# Antibody variants against a Bradyrhizobium DUF4242 domain-containing protein

Target sequence: MPKKNCLIVHAAGRQLDLLRGEASRIARANKVDWWIDRADVGTLFCFEDANAADAFARTCDNFGVRCQDG

Starting antibody Fv, numbered sequentially along each chain: VH: EVQLVESGGGLVKPGGSLRLSCAASGYSVNDYITHWVRQAPGKGLEWIGYINAKIDSIHYNEKFKTRFTISVDKAKNSAYLQMNSLRAEDTAVYYCTRRDEDTGAFAYWGQGTLVTVSS VL: DIQMTQSPSSLSASVGDRVTITCRASEDILDFLAWYQQKPGKVPKLLIYDASNLYTGVPSRFSGTGSGTDYTLTISSLQPEDVATYFCQQYISRTLTFGQGTKLEIK

Predicted starting complex, target first:
Amino acid sequence: MPKKNCLIVHAAGRQLDLLRGEASRIARANKVDWWIDRADVGTLFCFEDANAADAFARTCDNFGVRCQDG
Amino acid sequence: EVQLVESGGGLVKPGGSLRLSCAASGYSVNDYITHWVRQAPGKGLEWIGYINAKIDSIHYNEKFKTRFTISVDKAKNSAYLQMNSLRAEDTAVYYCTRRDEDTGAFAYWGQGTLVTVSS
Amino acid sequence: DIQMTQSPSSLSASVGDRVTITCRASEDILDFLAWYQQKPGKVPKLLIYDASNLYTGVPSRFSGTGSGTDYTLTISSLQPEDVATYFCQQYISRTLTFGQGTKLEIK
Repeated sequence: MPKKNCLIVHAAGRQLDLLRGEASRIARANKVDWWIDRADVGTLFCFEDANAADAFARTCDNFGVRCQDG
Repeated sequence: EVQLVESGGGLVKPGGSLRLSCAASGYSVNDYITHWVRQAPGKGLEWIGYINAKIDSIHYNEKFKTRFTISVDKAKNSAYLQMNSLRAEDTAVYYCTRRDEDTGAFAYWGQGTLVTVSS
Repeated sequence: DIQMTQSPSSLSASVGDRVTITCRASEDILDFLAWYQQKPGKVPKLLIYDASNLYTGVPSRFSGTGSGTDYTLTISSLQPEDVATYFCQQYISRTLTFGQGTKLEIK
């Protein structure tokens, strides 16, 4: 089953580090938890609510990083 | 000034119940997730779970989820840990704690409250 | 759940010694690793976050290194007030876990 409020992020190295920082900032602004989960390919970024996940998806788009619903 | 104060610990027999309180000051429990962590005497730290009062979301360590319940009273700016069917291995100091908003790590801890489960 | 394993379980060292404590995660935790100090009878105190960042007010003799599954806390010159139990903790997963602790004593 797809994981709710999670995005598979196709990034590595510095790009992944920057997205970690952005995920933390977004979760803090929305006052929700966030965490990393396992994915077969890429890295799964998960948020406690949909608003934070949607904001993170927009951040990925702004960074030119491929992400998709997990 | 951010402060957390636990209370409600004491001596209880196996099979009994206790409710612990975590009174927060210097911030609203609606704005920051409240976590519970315990430490058996001379042992390590064990994460129990959290409550996000803003969105009514609770997440438990699977080990505790059938016996322990976390709740919040926003009016009293407090969180609670209801512990049921207590066992000797539940003897521990129980802490409430909160993440630091900049680091994401546990920077704010209460003083702890001791729960002793003994015949 | 992500298991966190510390080494050693305990150690004794002399004032001025360089001390290292290791923490191994059962899977990659992407530097989401904190170190805590707990002095006898006291509550845990945050030392290091994100594997290598010193929390405010923590003495510079403390440092953290590592990546992936292997992380190290170093005290460059041991002081008497560093007698404590040290814990690592991952916060990459929604379910948080701590290492079992390392008890540090002065010879």

Every structure and outcome here is a computed prediction, with no binding measurements behind it.

## 1. Heavy-chain Tyr50 and light-chain Leu30

With aspartate in place of heavy-chain Tyr50 and glutamate in place of light-chain Leu30, the model says the interface weakens greatly. No reliable complex emerges, and the starting design remains the parent sequence. Tyr50, in CDR-H2, hydrogen-bonds to target Asp33 and Glu48, which would probably repel an aspartate. Leu30, in CDR-L1, bonds to target Arg20 through its backbone, and its replacement may also contribute.

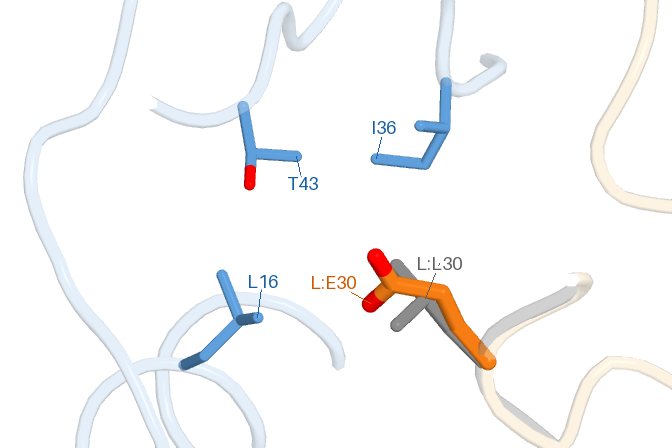
Glutamate in place of light-chain Leu30, overlaid on the parent's pose near target Leu16, Ile36 and Thr43, with the old side chain gray, the new one orange and target residues blue. In every panel, a dashed line is a polar contact in that particular model; only those that persist from model to model count as bonds in the text.

## 2. Heavy-chain Ile55

With phenylalanine in place of heavy-chain Ile55, the binder is predicted to hold the target far more loosely than the parent sequence does. Ile55, in CDR-H2, rests against target Glu48. The variant cannot be placed with confidence, perhaps because the rigid ring fits poorly where a compact, branched side chain sat.

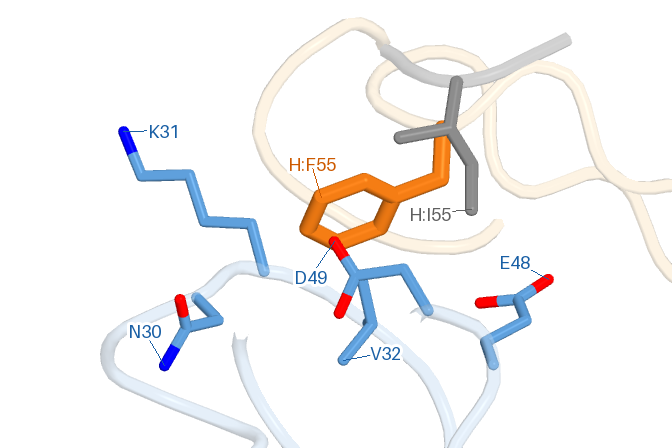
Phenylalanine in place of heavy-chain Ile55, overlaid on the parent's pose beside target Lys31, Val32, Glu48 and Asp49.

## 3. Heavy-chain Ile33 and light-chain Leu30

Given valine in place of heavy-chain Ile33 and threonine in place of light-chain Leu30, the predicted hold loosens sharply. Ile33, in CDR-H1, lies against target Asp33, while Leu30 sits by target Arg20. Both substitutions shorten a hydrophobic side chain and could leave gaps, but without a dependable pose neither can be singled out.

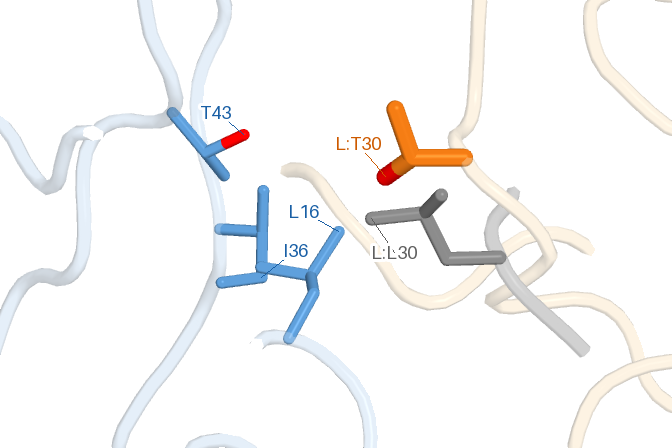
Threonine in place of light-chain Leu30, with target Leu16, Ile36 and Thr43.

## 4. Heavy-chain Asp31 and Glu101

The variant with glutamine in place of heavy-chain Asp31 and tyrosine in place of heavy-chain Glu101 is expected to bind less avidly than the parent sequence. Position 31 only grazes target Lys31 either way. In CDR-H3, Tyr101 leans on target Arg28 and Lys31 but loses the backbone hydrogen bond Glu101 makes to Arg28. Removing two negative charges near these basic residues may add to the cost.

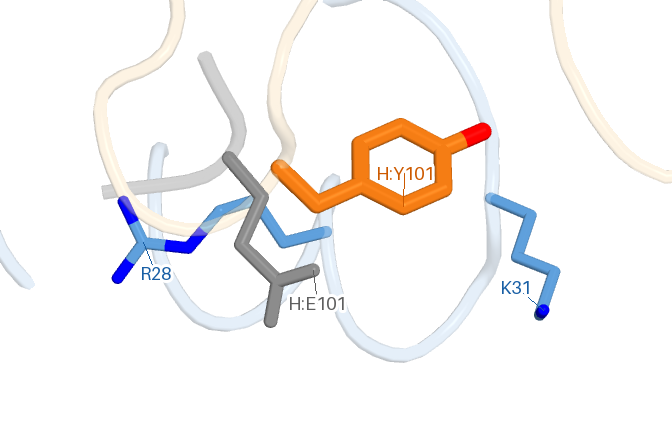
Tyrosine in place of heavy-chain Glu101, with target Arg28 and Lys31.

## 5. Heavy-chain Ile33 and light-chain Phe32

Threonine in place of heavy-chain Ile33, with tyrosine in place of light-chain Phe32, probably leaves the binder binding less tightly. Tyr32 preserves the contacts with target Arg20 and Trp34. Thr33, however, falls away from target Asp33, and heavy-chain Tyr50 also loses its hydrogen bond and packing there. This suggests that Ile33 helps support the contacts around Asp33, though it is not changed alone.

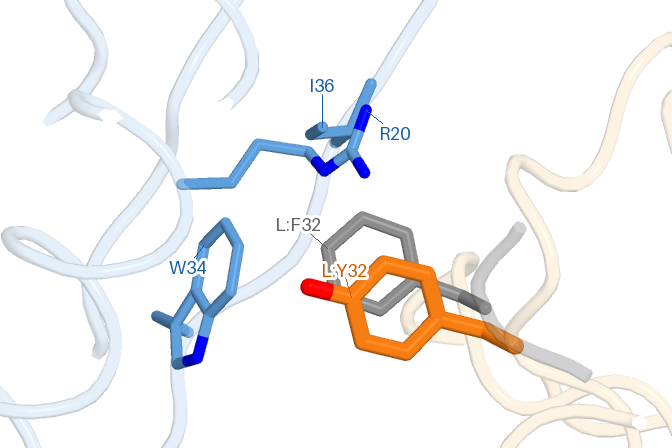
Tyrosine in place of light-chain Phe32, with target Arg20, Trp34 and Ile36.

## 6. Light-chain Phe32 and Arg94

With tyrosine in place of light-chain Phe32 and tryptophan in place of light-chain Arg94, the modelled interface is much weaker. No trustworthy pose is found. Arg94, in CDR-L3, lies along target Trp35 and forms a salt bridge with Glu48. Tryptophan cannot supply that charge, making it the likelier cause, since Tyr32 kept its contacts in variant 5.

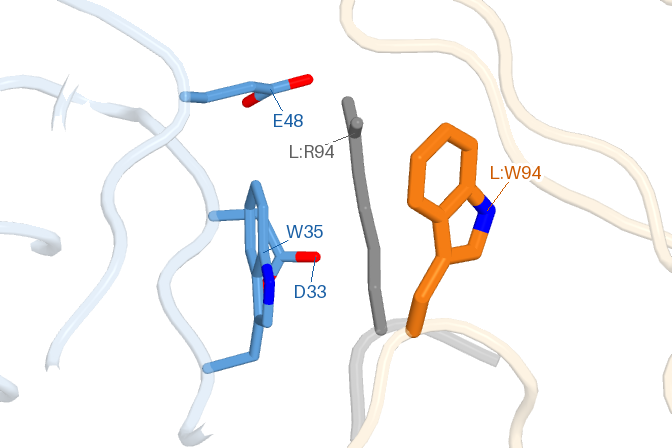
Tryptophan in place of light-chain Arg94, overlaid on the parent's pose near target Asp33, Trp35 and Glu48.

## 7. Heavy-chain Tyr50 and Asp102

After substituting arginine in place of heavy-chain Tyr50 and serine in place of heavy-chain Asp102, the predicted grip is looser than the parent's. Arg50 makes salt bridges with target Asp33 and Glu48, but light-chain Arg94 loses its own to Glu48, possibly through competition. Ser102 also gives up the aspartate's salt bridge with target Arg28, so two ion pairs are gained and two lost, along with the tyrosine's packing.

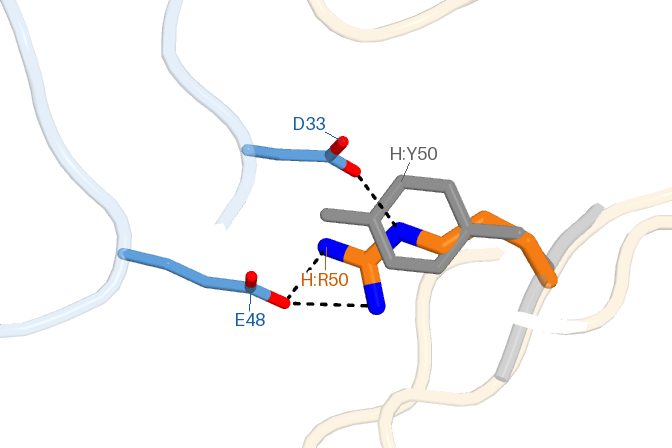
Arginine in place of heavy-chain Tyr50, with target Asp33 and Glu48.

## 8. Light-chain Asp50 and Arg94

Provided serine stands in place of light-chain Asp50 and tryptophan in place of light-chain Arg94, the hold is expected to loosen greatly. The binder finds no convincing position on the target. Asp50, in CDR-L2, has no lasting contact in the parent sequence, so suspicion again falls on losing Arg94 from target Trp35 and Glu48.

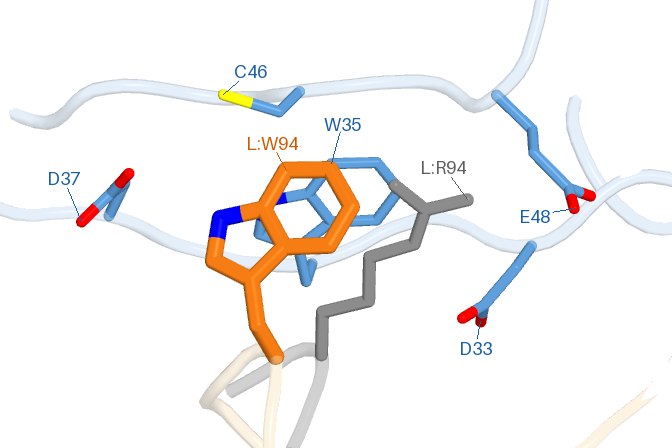
Tryptophan in place of light-chain Arg94, overlaid on the parent's pose near target Asp33, Trp35, Asp37 and Glu48.

## 9. Heavy-chain Tyr50 and Ile55

The variant with valine in place of heavy-chain Tyr50 and phenylalanine in place of heavy-chain Ile55 is predicted to bind far less avidly. Its pose is uncertain, as with Phe55 alone. Valine cannot make the tyrosine's hydrogen bonds to target Asp33 and Glu48, but any additional cost is masked.

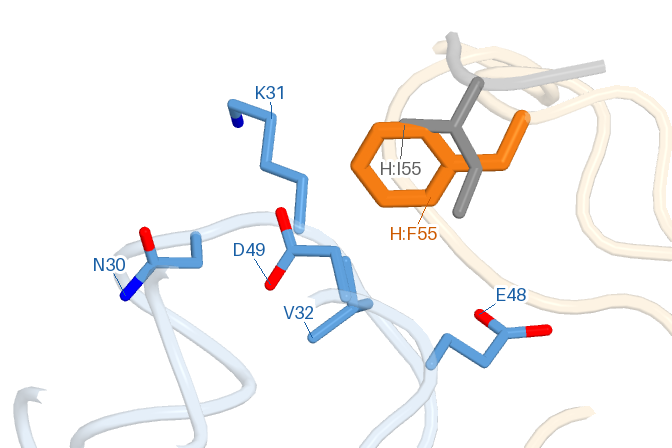
Phenylalanine in place of heavy-chain Ile55, with target Asn30, Lys31, Val32, Glu48 and Asp49.

## 10. Heavy-chain Tyr50 and Ile55

Lysine in place of heavy-chain Tyr50, with arginine in place of heavy-chain Ile55, probably leaves binding much weaker. Both original residues lie against target Glu48, so positive charges might seem suitable, yet no credible complex forms. Shape and packing appear to matter more here than opposite charge alone.

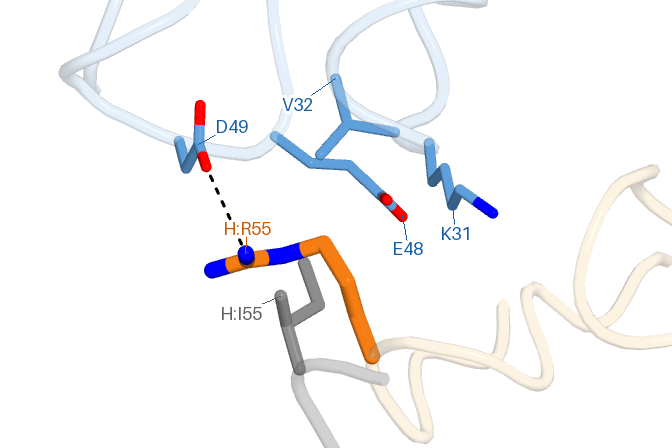
Arginine in place of heavy-chain Ile55, with target Lys31, Val32, Glu48 and Asp49.

## 11. Heavy-chain Lys54

The model says tyrosine in place of heavy-chain Lys54 strengthens the interface. Both side chains rest on target Lys31 from CDR-H2, but tyrosine plausibly relieves repulsion between two lysines while offering a flat ring to the target side chain. Light-chain Phe32 also gains contact with target Ile36. This variant becomes the parent sequence.

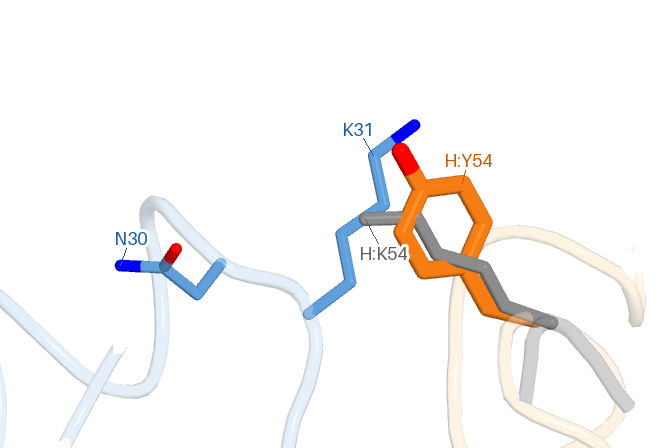
Tyrosine in place of heavy-chain Lys54, with target Asn30 and Lys31.

## 12. Heavy-chain Ile55 and Ser57

With methionine in place of heavy-chain Ile55 and tyrosine in place of heavy-chain Ser57, the binder is predicted to hold on far more loosely than the parent sequence. Ile55 now contacts target Val32 as well as Glu48, and Ser57 hydrogen-bonds to Glu48. The variant yields no reliable pose, possibly because the longer side chains crowd that glutamate.

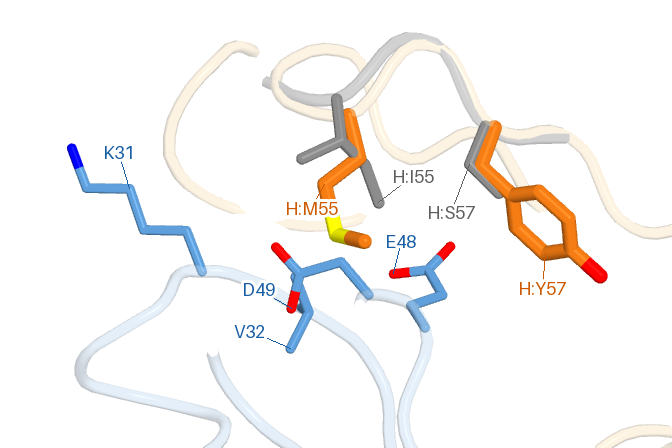
Methionine in place of heavy-chain Ile55 and tyrosine in place of heavy-chain Ser57, overlaid on the parent's pose near target Val32, Glu48 and Asp49.

## 13. Heavy-chain Ile55 and light-chain Ser93

Given leucine in place of heavy-chain Ile55 and threonine in place of light-chain Ser93, the computed hold loosens markedly. Local contacts do not explain this: Leu55 still meets target Val32 and Glu48, and Thr93, like serine, only brushes Trp35 and Ile36. Elsewhere, heavy-chain Arg99 and light-chain Asp50 lose salt bridges to target Asp33 and Arg20 respectively, and light-chain Phe32 leaves Ile36, suggesting a wider shift.

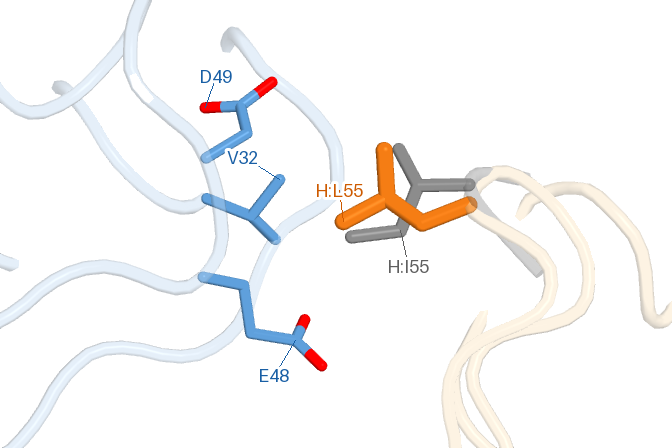
Leucine in place of heavy-chain Ile55, with target Val32, Glu48 and Asp49.

## 14. Heavy-chain Arg99 and light-chain Leu30

The variant with lysine in place of heavy-chain Arg99 and methionine in place of light-chain Leu30 is expected to bind more avidly than the parent sequence. Lys99, in CDR-H3, gives up the salt bridge with target Asp33. Met30 keeps the backbone bond to target Arg20 and reaches Leu16, where leucine lay against Ile36. A flexible hydrophobic side chain may suit this patch, although neither substitution is isolated. Both are carried forward.

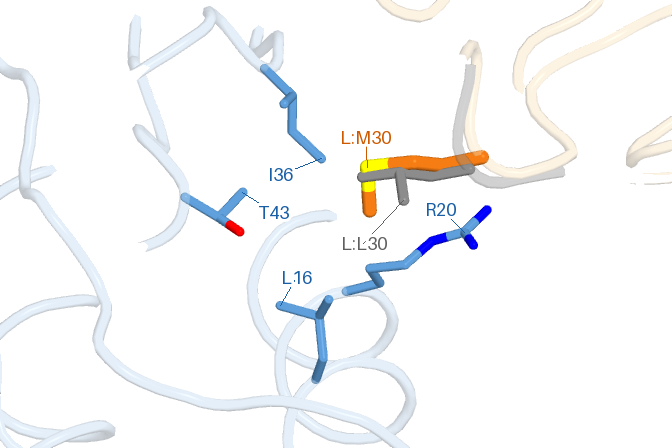
Methionine in place of light-chain Leu30, with target Leu16, Arg20, Ile36 and Thr43.

## 15. Light-chain Met30

Aspartate in place of light-chain Met30 probably leaves the binder binding far less tightly. It gains a salt bridge and packing with target Arg20, but loses the backbone bond and the contact with Leu16. The ion pair apparently cannot compensate, in keeping with the earlier variants carrying glutamate or threonine here.

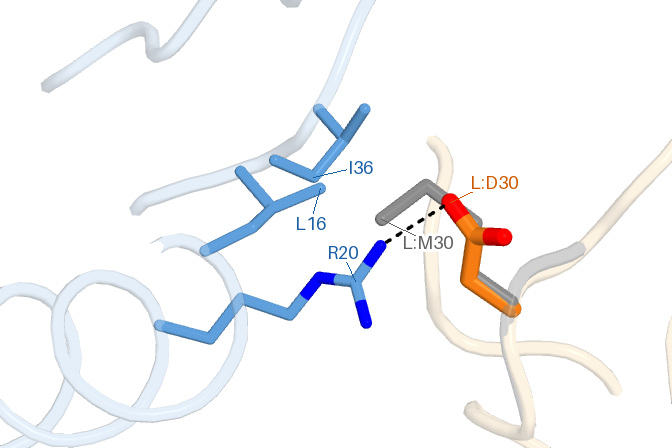
Aspartate in place of light-chain Met30, with target Leu16, Arg20 and Ile36.

## 16. Heavy-chain Asp56 and light-chain Phe32

With asparagine in place of heavy-chain Asp56 and leucine in place of light-chain Phe32, the model says the interface strengthens. Position 56 makes no persistent contact either way. Leu32 stays against target Arg20 but relinquishes Trp34 and Ile36, while light-chain Glu27 gains a salt bridge with target Arg38. The smaller side chain may let CDR-L1 settle differently, or removing a charge from CDR-H2 may help near the target's acidic residues. Both substitutions join the parent sequence.

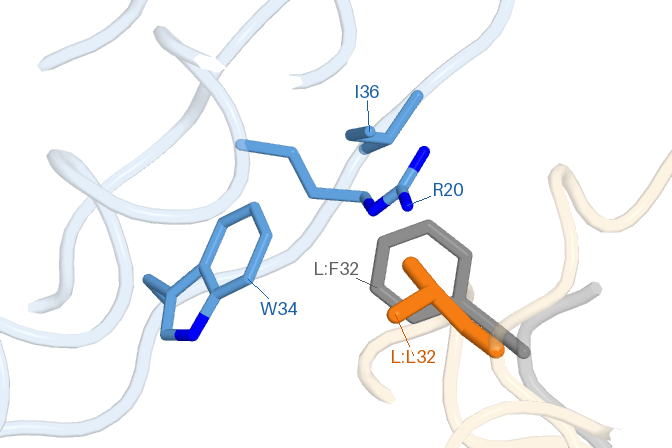
Leucine in place of light-chain Phe32, with target Arg20, Trp34 and Ile36.

## 17. Heavy-chain Tyr32 and Ile55

With glutamate in place of heavy-chain Tyr32 and glutamine in place of heavy-chain Ile55, the predicted grip is far looser than the parent's. Glu32 exchanges packing against target Arg28 for a salt bridge. Heavy-chain Glu101 gains contacts with Arg28, but heavy-chain Asp31 loses its backbone bond to it, and heavy-chain Arg98 comes close enough to repel it. Gln55 keeps target Val32 and hydrogen-bonds to Asp49, but leaves Glu48. The new polar contacts seem not to repay these losses.

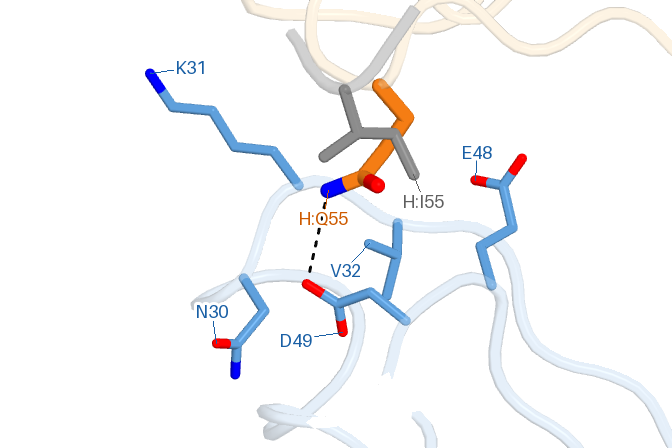
Glutamine in place of heavy-chain Ile55, with target Lys31, Val32, Glu48 and Asp49.

## The final design and what the target favors

Variant 16 is the best overall, with a confidently modelled interface and much stronger predicted binding than the starting design. It carries heavy-chain Tyr54, Asn56 and Lys99, and light-chain Met30 and Leu32.

Final sequence: VH: EVQLVESGGGLVKPGGSLRLSCAASGYSVNDYITHWVRQAPGKGLEWIGYINAYINSIHYNEKFKTRFTISVDKAKNSAYLQMNSLRAEDTAVYYCTRKDEDTGAFAYWGQGTLVTVSS VL: DIQMTQSPSSLSASVGDRVTITCRASEDIMDLLAWYQQKPGKVPKLLIYDASNLYTGVPSRFSGTGSGTDYTLTISSLQPEDVATYFCQQYISRTLTFGQGTKLEIK

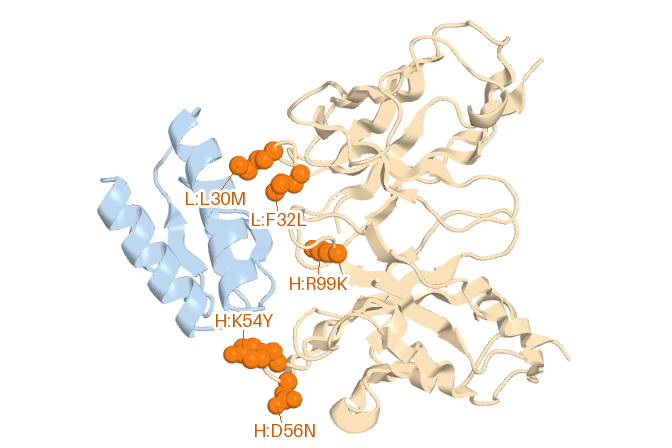
The final complex, with the target pale blue, the binder pale orange and side chains that differ from the start as orange spheres.

The predictions favor a closely fitted network around target Glu48: hydrogen bonds from heavy-chain Tyr50, Asn52 and Ser57, packing from heavy-chain Ile55, and a salt bridge from light-chain Arg94, which also covers Trp35. Heavy-chain Ile33 and Tyr50 meet target Asp33, where a salt bridge appears dispensable. For target Lys31 and Arg28, they favor aromatic rings at heavy-chain 54 and 32, with heavy-chain Asp31 nearby.

In the light chain, they favor a flexible hydrophobic residue at 30 against target Leu16, Ile36 and Thr43, leucine at 32 against Arg20, and an acid at 27 for Arg38. Light-chain Ile92 adds packing and a backbone hydrogen bond with target Ile36.

They disfavor polar side chains at light-chain 30, tryptophan at light-chain 94, shortening heavy-chain Ile33, and every replacement tried for heavy-chain Tyr50 or Ile55, though most were tested alongside a second substitution. Each time a substituted side chain gains a salt bridge at the expense of existing packing, predicted binding falls.